Nanobody design against a DUF192 domain-containing protein

Target, a DUF192 domain-containing protein from unclassified Halobacteriales: MEIVHQESGEPLATTVEIADTRLARARGLMFRQSIPDDDALVLSYDGQSTRRLHMLFVPFDIDAIWLADGVVQATKRLPAWIGHGRAVADTVVELPVGAADGVEPGDHVRLAQTGQSRSSHVQ

Starting nanobody binder, numbered sequentially along the chain: QVQLQESGGGLVQAGGSLRLSCAASGNTFSIKARGWYRQAPGKEREFVAAIIGTDKIFYADSVKGRFTISRDNAKNTVYLQMNSLKPEDTAVYYCASGPGGYWGQGTQVTVSS

All structures and binding effects here are computed, and would need testing in the laboratory.

Trial 1. What does Ala33Asn+Ala96Gly do to the starting binder? Ala33 in CDR1 rests against the target's Met30 and Phe57, and Ala96 in CDR3 also meets Phe57. Result: The pair comes out far behind in the prediction, with no reliable binding pose. A polar amide beside hydrophobic residues could be responsible, as could the lost methyl group at 96.

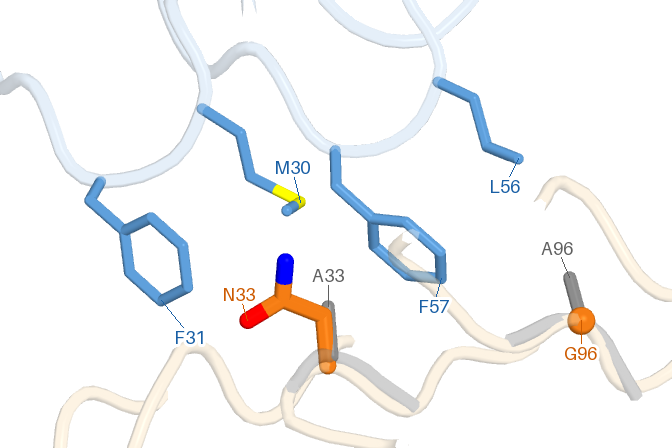
Ala33Asn+Ala96Gly laid onto the parent's pose near target Met30, Phe31, Leu56 and Phe57, with old side chains gray, new ones orange and target residues blue. Only one of the repeated predictions is pictured each time, with dashes for its possible hydrogen bonds; the text follows the consensus of the predictions, so the two can differ.

Trial 2. How does Ala50Gly+Phe58Tyr fare? In CDR2, Ala50 contacts the target's Phe57 and Trp81, while Phe58 lies against its Pro59 and Trp81. Result: These changes are predicted to impair binding severely, and the binder cannot be placed with confidence. Removing a methyl or adding a hydroxyl may disturb the fit around Trp81.

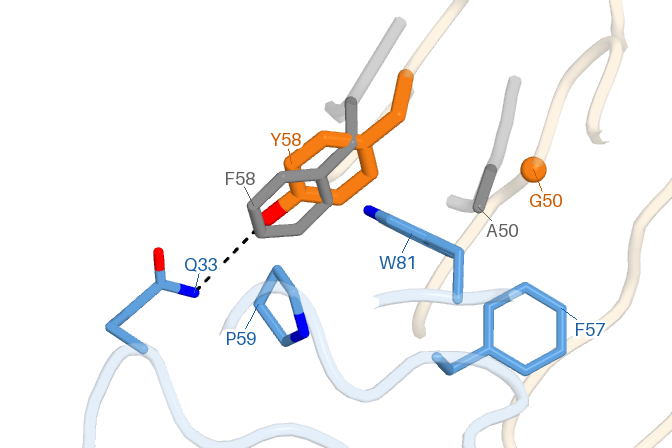
Ala50Gly+Phe58Tyr with target Gln33, Phe57, Pro59 and Trp81.

Trial 3. What follows from Pro99Val in CDR3, where proline sits against the target's Ala26 and Met30? Result: Valine comes out far behind in the prediction. It contacts the target's Phe31 instead. Since both residues are hydrophobic, the loop probably depends on proline's ring to hold its shape.

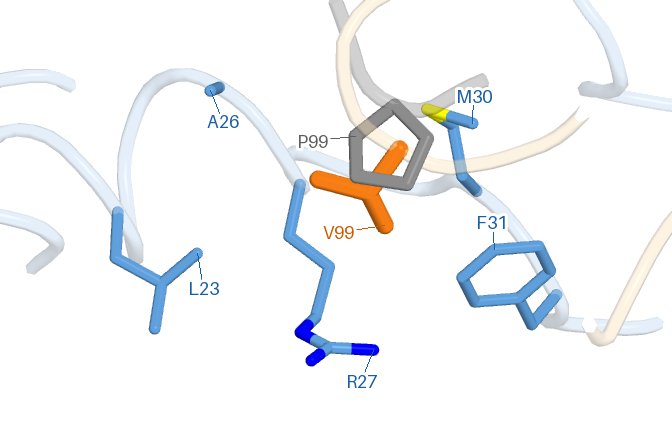
Pro99Val with target Leu23, Ala26, Arg27, Met30 and Phe31.

Trial 4. Does Ala50Val suit the spot where alanine meets the target's Phe57 and Trp81? Result: The change is predicted to impair binding greatly, leaving no dependable pose. Valine is chemically suited to aromatic neighbours, so its branched bulk is the likelier problem.

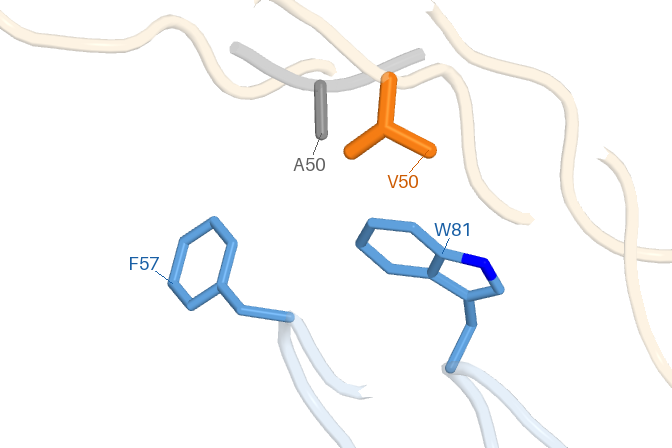
Ala50Val with target Phe57 and Trp81.

Trial 5. What happens with Gly35Thr in CDR1, where glycine only grazes the target's Phe57? Result: In the prediction, threonine comes out far behind, and no convincing pose emerges. The absence of a side chain may be what lets Phe57 approach this part of the binder.

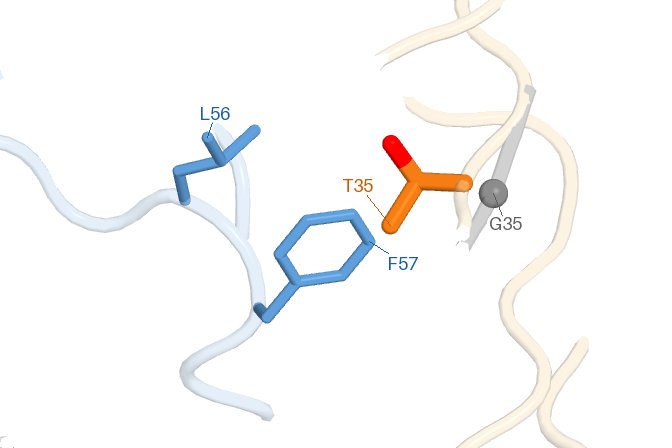
Gly35Thr laid onto the parent's pose, with target Leu56 and Phe57.

Trial 6. What about Lys56Asp+Gly98Ala? Lys56 in CDR2 brushes the target's Phe31 and Gln33, and Gly98 in CDR3 lightly touches its Met30 and Phe57. Result: Together they are predicted to impair binding. Asp56 hydrogen-bonds to Gln33 and Ala98 settles against Met30 and Phe57, so the contacts do not explain the setback. The charge reversal or a less flexible CDR3 might.

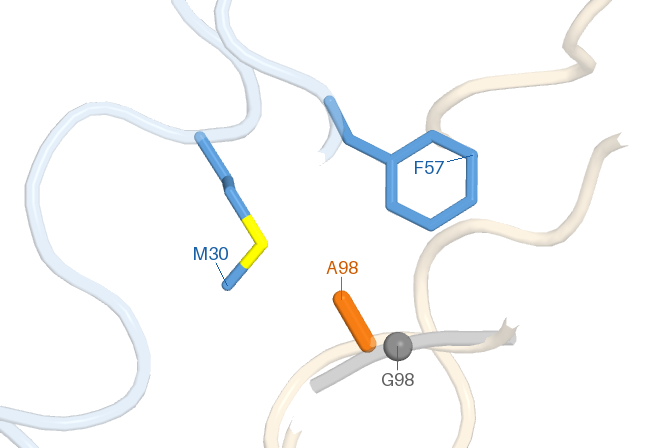
Gly98Ala with target Met30 and Phe57.

Trial 7. How does Ala33Met alone affect the site where alanine meets the target's Met30 and Phe57? Result: Methionine comes out behind in the prediction. It keeps both contacts and also reaches the target's Phe31, but its extra bulk may keep the surrounding surfaces from seating well.

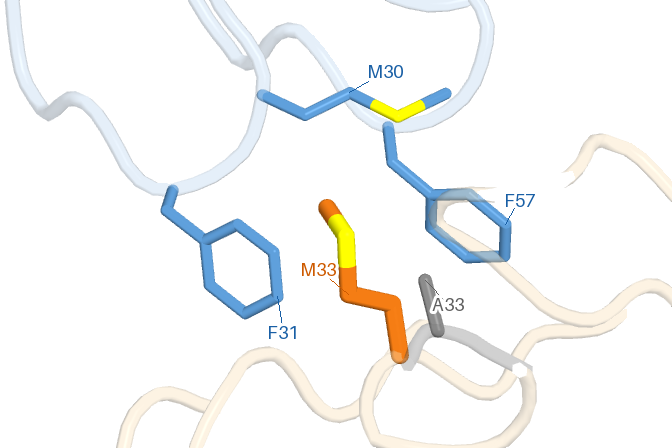
Ala33Met with target Met30, Phe31 and Phe57.

Trial 8. And Ala33Arg, which puts a positive charge where alanine touches the target's Met30 and Phe57? Result: Arginine is predicted to impair binding, and the binder adopts a different pose. Arg33 forms a salt bridge with the target's Glu10, hydrogen-bonds to its Pro11 backbone and lies against Pro11 and Asp38. A long, charged side chain probably fits poorly in the original hydrophobic site.

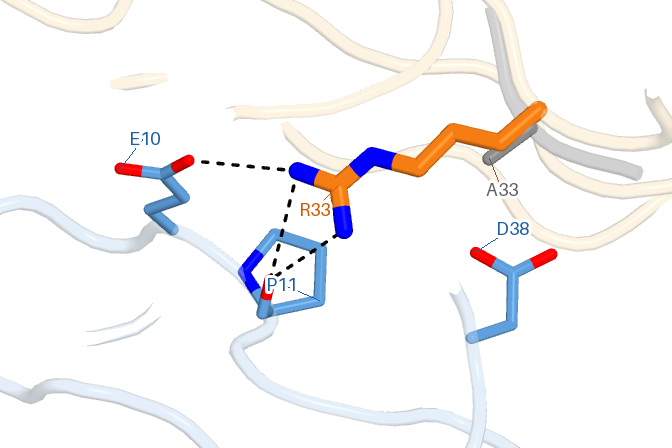
Ala33Arg with target Glu10, Pro11 and Asp38, the old binder laid onto the new pose.

Trial 9. Where does Lys32Pro+Gly35Tyr lead? Both lie in CDR1, with Lys32 against the target's Phe31 and Gly35 just reaching its Phe57. Result: The variant comes out far behind in the prediction and lacks a trustworthy pose. Tyrosine may crowd the space where even threonine fares badly, though proline could also distort the loop.

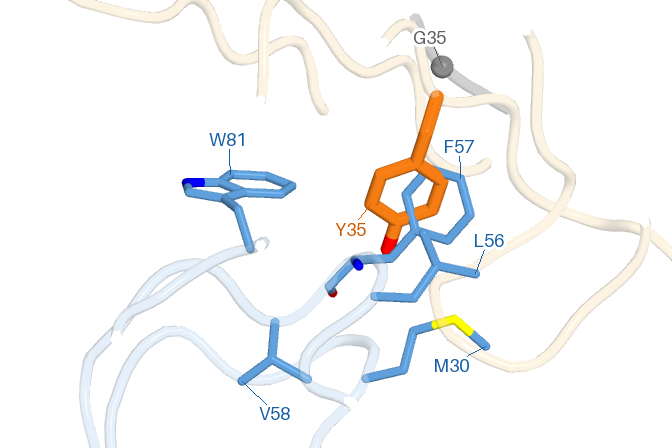
Gly35Tyr laid onto the parent's pose, with target Met30, Leu56, Phe57, Val58 and Trp81.

Trial 10. What is the effect of Ala33Pro+Phe58Val, given that Ala33 contacts the target's Met30 and Phe57, and Phe58 its Pro59 and Trp81? Result: This combination is predicted to impair binding sharply, with the pose left uncertain. Proline restricts the backbone and valine gives up a broad aromatic face, and either could account for the loss.

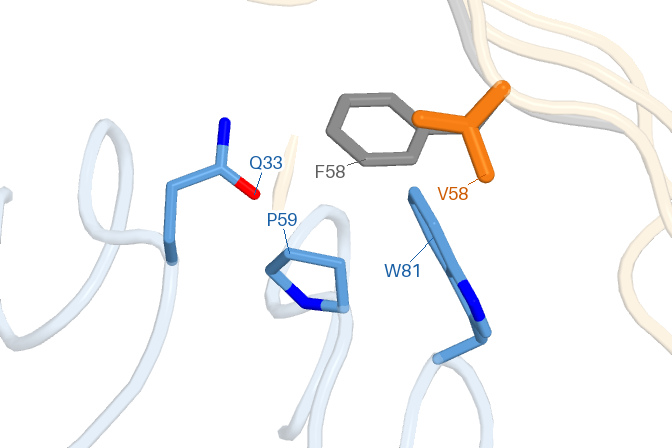
Phe58Val laid onto the parent's pose, with target Gln33, Pro59 and Trp81.

Trial 11. How does the binder respond to Ala50Ser+Gly101Ala? Ala50 adjoins the target's Phe57 and Trp81, while Gly101 in CDR3 skims its Leu56. Result: The prediction puts this variant far behind, again without a reliable pose. Serine's hydroxyl may be unwelcome between aromatic rings, or CDR3 may need glycine's flexibility.

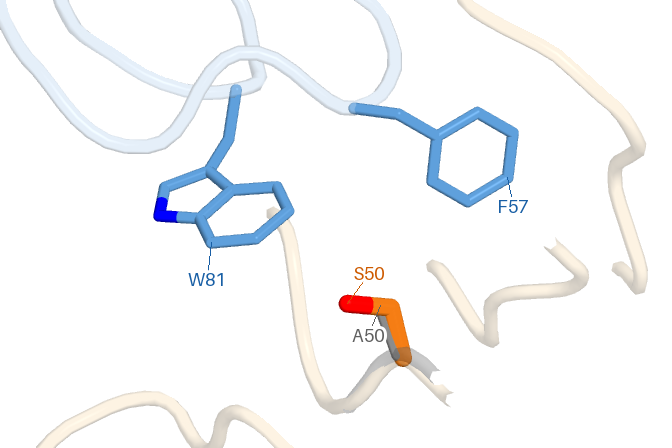
Ala50Ser laid onto the parent's pose, with target Phe57 and Trp81.

Trial 12. What comes of Ala33Val+Ala50Ile? Both alanines touch the target's Phe57, with Ala33 also meeting Met30 and Ala50 meeting Trp81. Result: The changes are predicted to impair binding heavily, and no pose is well supported. Crowding is plausible, since valine alone at 50 already appears too large.

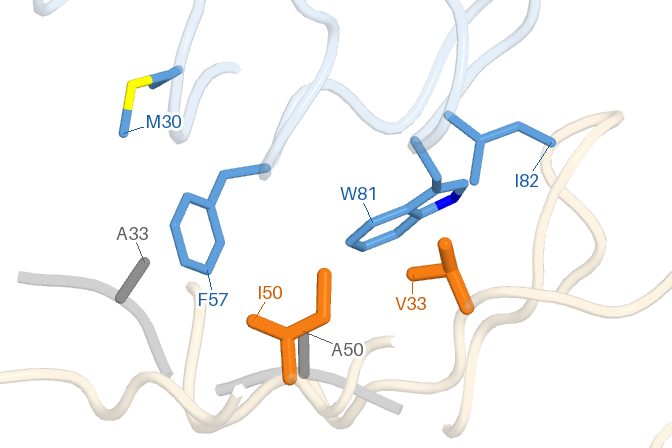
Ala33Val+Ala50Ile with target Met30, Phe57, Trp81 and Ile82.

Trial 13. How does Ala33Leu compare with alanine, which lies against the target's Met30 and Phe57? Result: Leucine comes out behind in the prediction, so the starting binder remains the parent sequence. Like methionine, it retains both contacts and adds the target's Phe31. Here, fit seems to matter more than added hydrophobic surface.

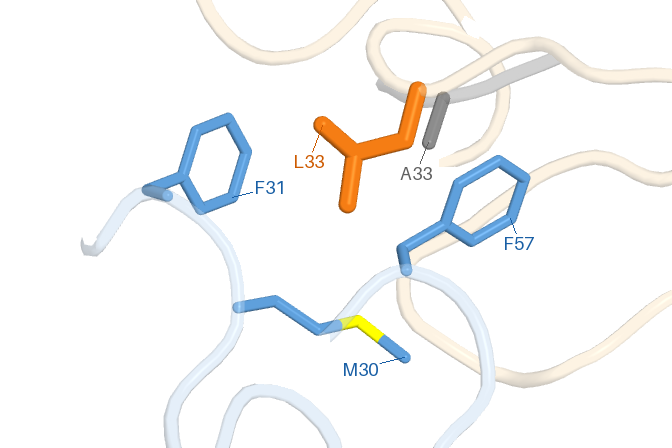
Ala33Leu with target Met30, Phe31 and Phe57.

Trial 14. What does Ala33Gly+Gly53Asp bring? Ala33 contacts the target's Met30 and Phe57, and Gly53 in CDR2 grazes its Phe31. Result: The pair comes out ahead in the prediction and becomes the parent sequence. Gly33 only brushes Phe31 and Phe57, and Asp53 makes no lasting target contact. Elsewhere, the binder's Pro99 gains contact with Phe31, while its Ala50 and Ala96 lose Phe57 and its Ile52 loses Trp81. Its Lys32 also nears the target's similarly charged Arg27. These contacts do not readily explain the gain. Extra room at 33 may let the binder settle differently, but neither change is tested alone.

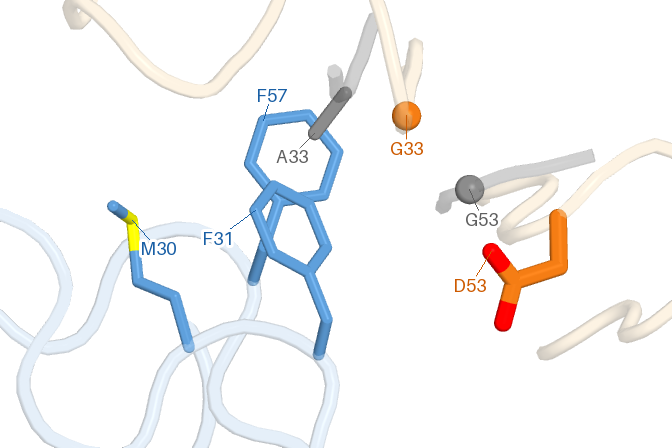
Ala33Gly+Gly53Asp with target Met30, Phe31 and Phe57.

Trial 15. What does Lys56Arg do in this parent sequence, where lysine rests against the target's Gln33? Result: Arginine is predicted to improve binding and is carried forward. It keeps the Gln33 contact and adds a hydrogen bond to the backbone of the target's Phe31. With the charge unchanged, the reach and hydrogen-bond donors of its guanidinium group are the likely advantage.

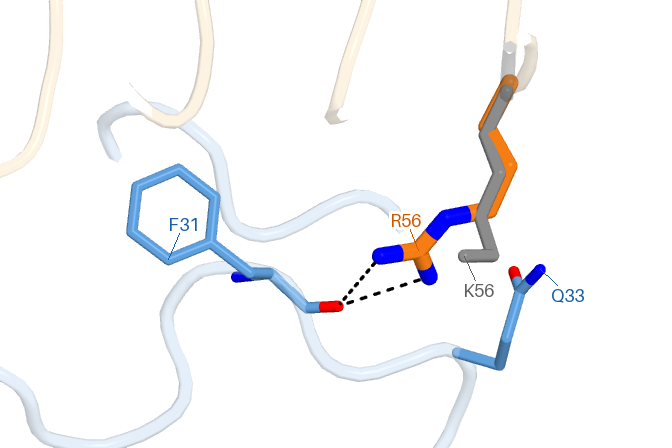
Lys56Arg with target Phe31 and Gln33.

Trial 16. And Arg56Ile, replacing the residue that touches the target's Gln33 and hydrogen-bonds to its Phe31 backbone? Result: Isoleucine comes out far behind in the prediction, and arginine stays. The pose changes, and Ile56 has no consistent target contact. A shorter, nonpolar side chain cannot supply that hydrogen bond, which may help anchor the binder.

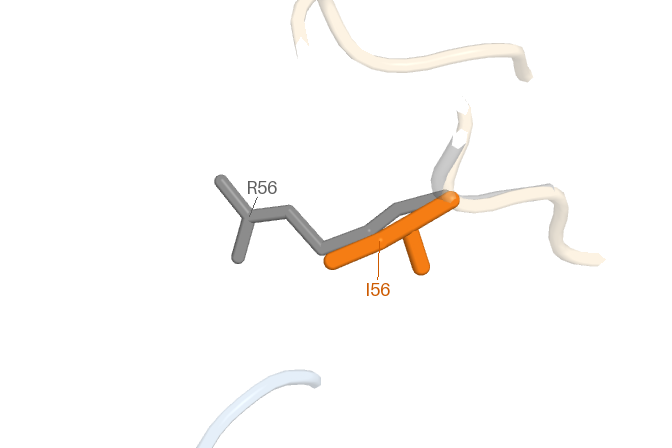
Arg56Ile with the old binder laid onto the new pose and no target residue close enough to draw.

The best design carries Ala33Gly+Gly53Asp+Lys56Arg, comes out ahead of the start in the prediction and has a confidently modelled interface.

Its sequence is: QVQLQESGGGLVQAGGSLRLSCAASGNTFSIKGRGWYRQAPGKEREFVAAIIDTDRIFYADSVKGRFTISRDNAKNTVYLQMNSLKPEDTAVYYCASGPGGYWGQGTQVTVSS

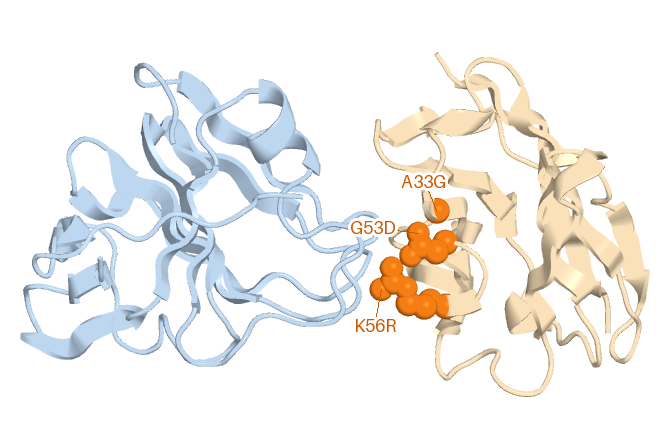
The final complex, with the target pale blue, the binder pale orange and side chains that differ from the start as orange spheres.

Against this target, the predictions favor a close fit to a largely hydrophobic patch of loops. The binder's Tyr37, Phe47, Ala50 and Phe58 surround the target's Trp81, with Tyr37 also hydrogen-bonding to that residue's backbone and touching Leu56 and Ile82. The binder's Trp103 meets Leu56, its Phe58 meets Pro59 and its Ile52 meets Phe57, while its Lys32, Ile52 and Pro99 gather around Phe31. Of these, Tyr37, Phe47, Ile52 and Trp103 are never varied, so their roles rest on modelled contacts alone.

The predictions also favor small residues on the binder beside the target's Phe57: glycine at 35, alanine at 50, and glycine at 33, tested only together with Asp53. They prefer proline at 99 and arginine at 56, where it can hydrogen-bond to the target's backbone. They argue against added bulk at 33, 35 or 50, valine at 99 and isoleucine at 56, and against assuming that more contacts make a better design.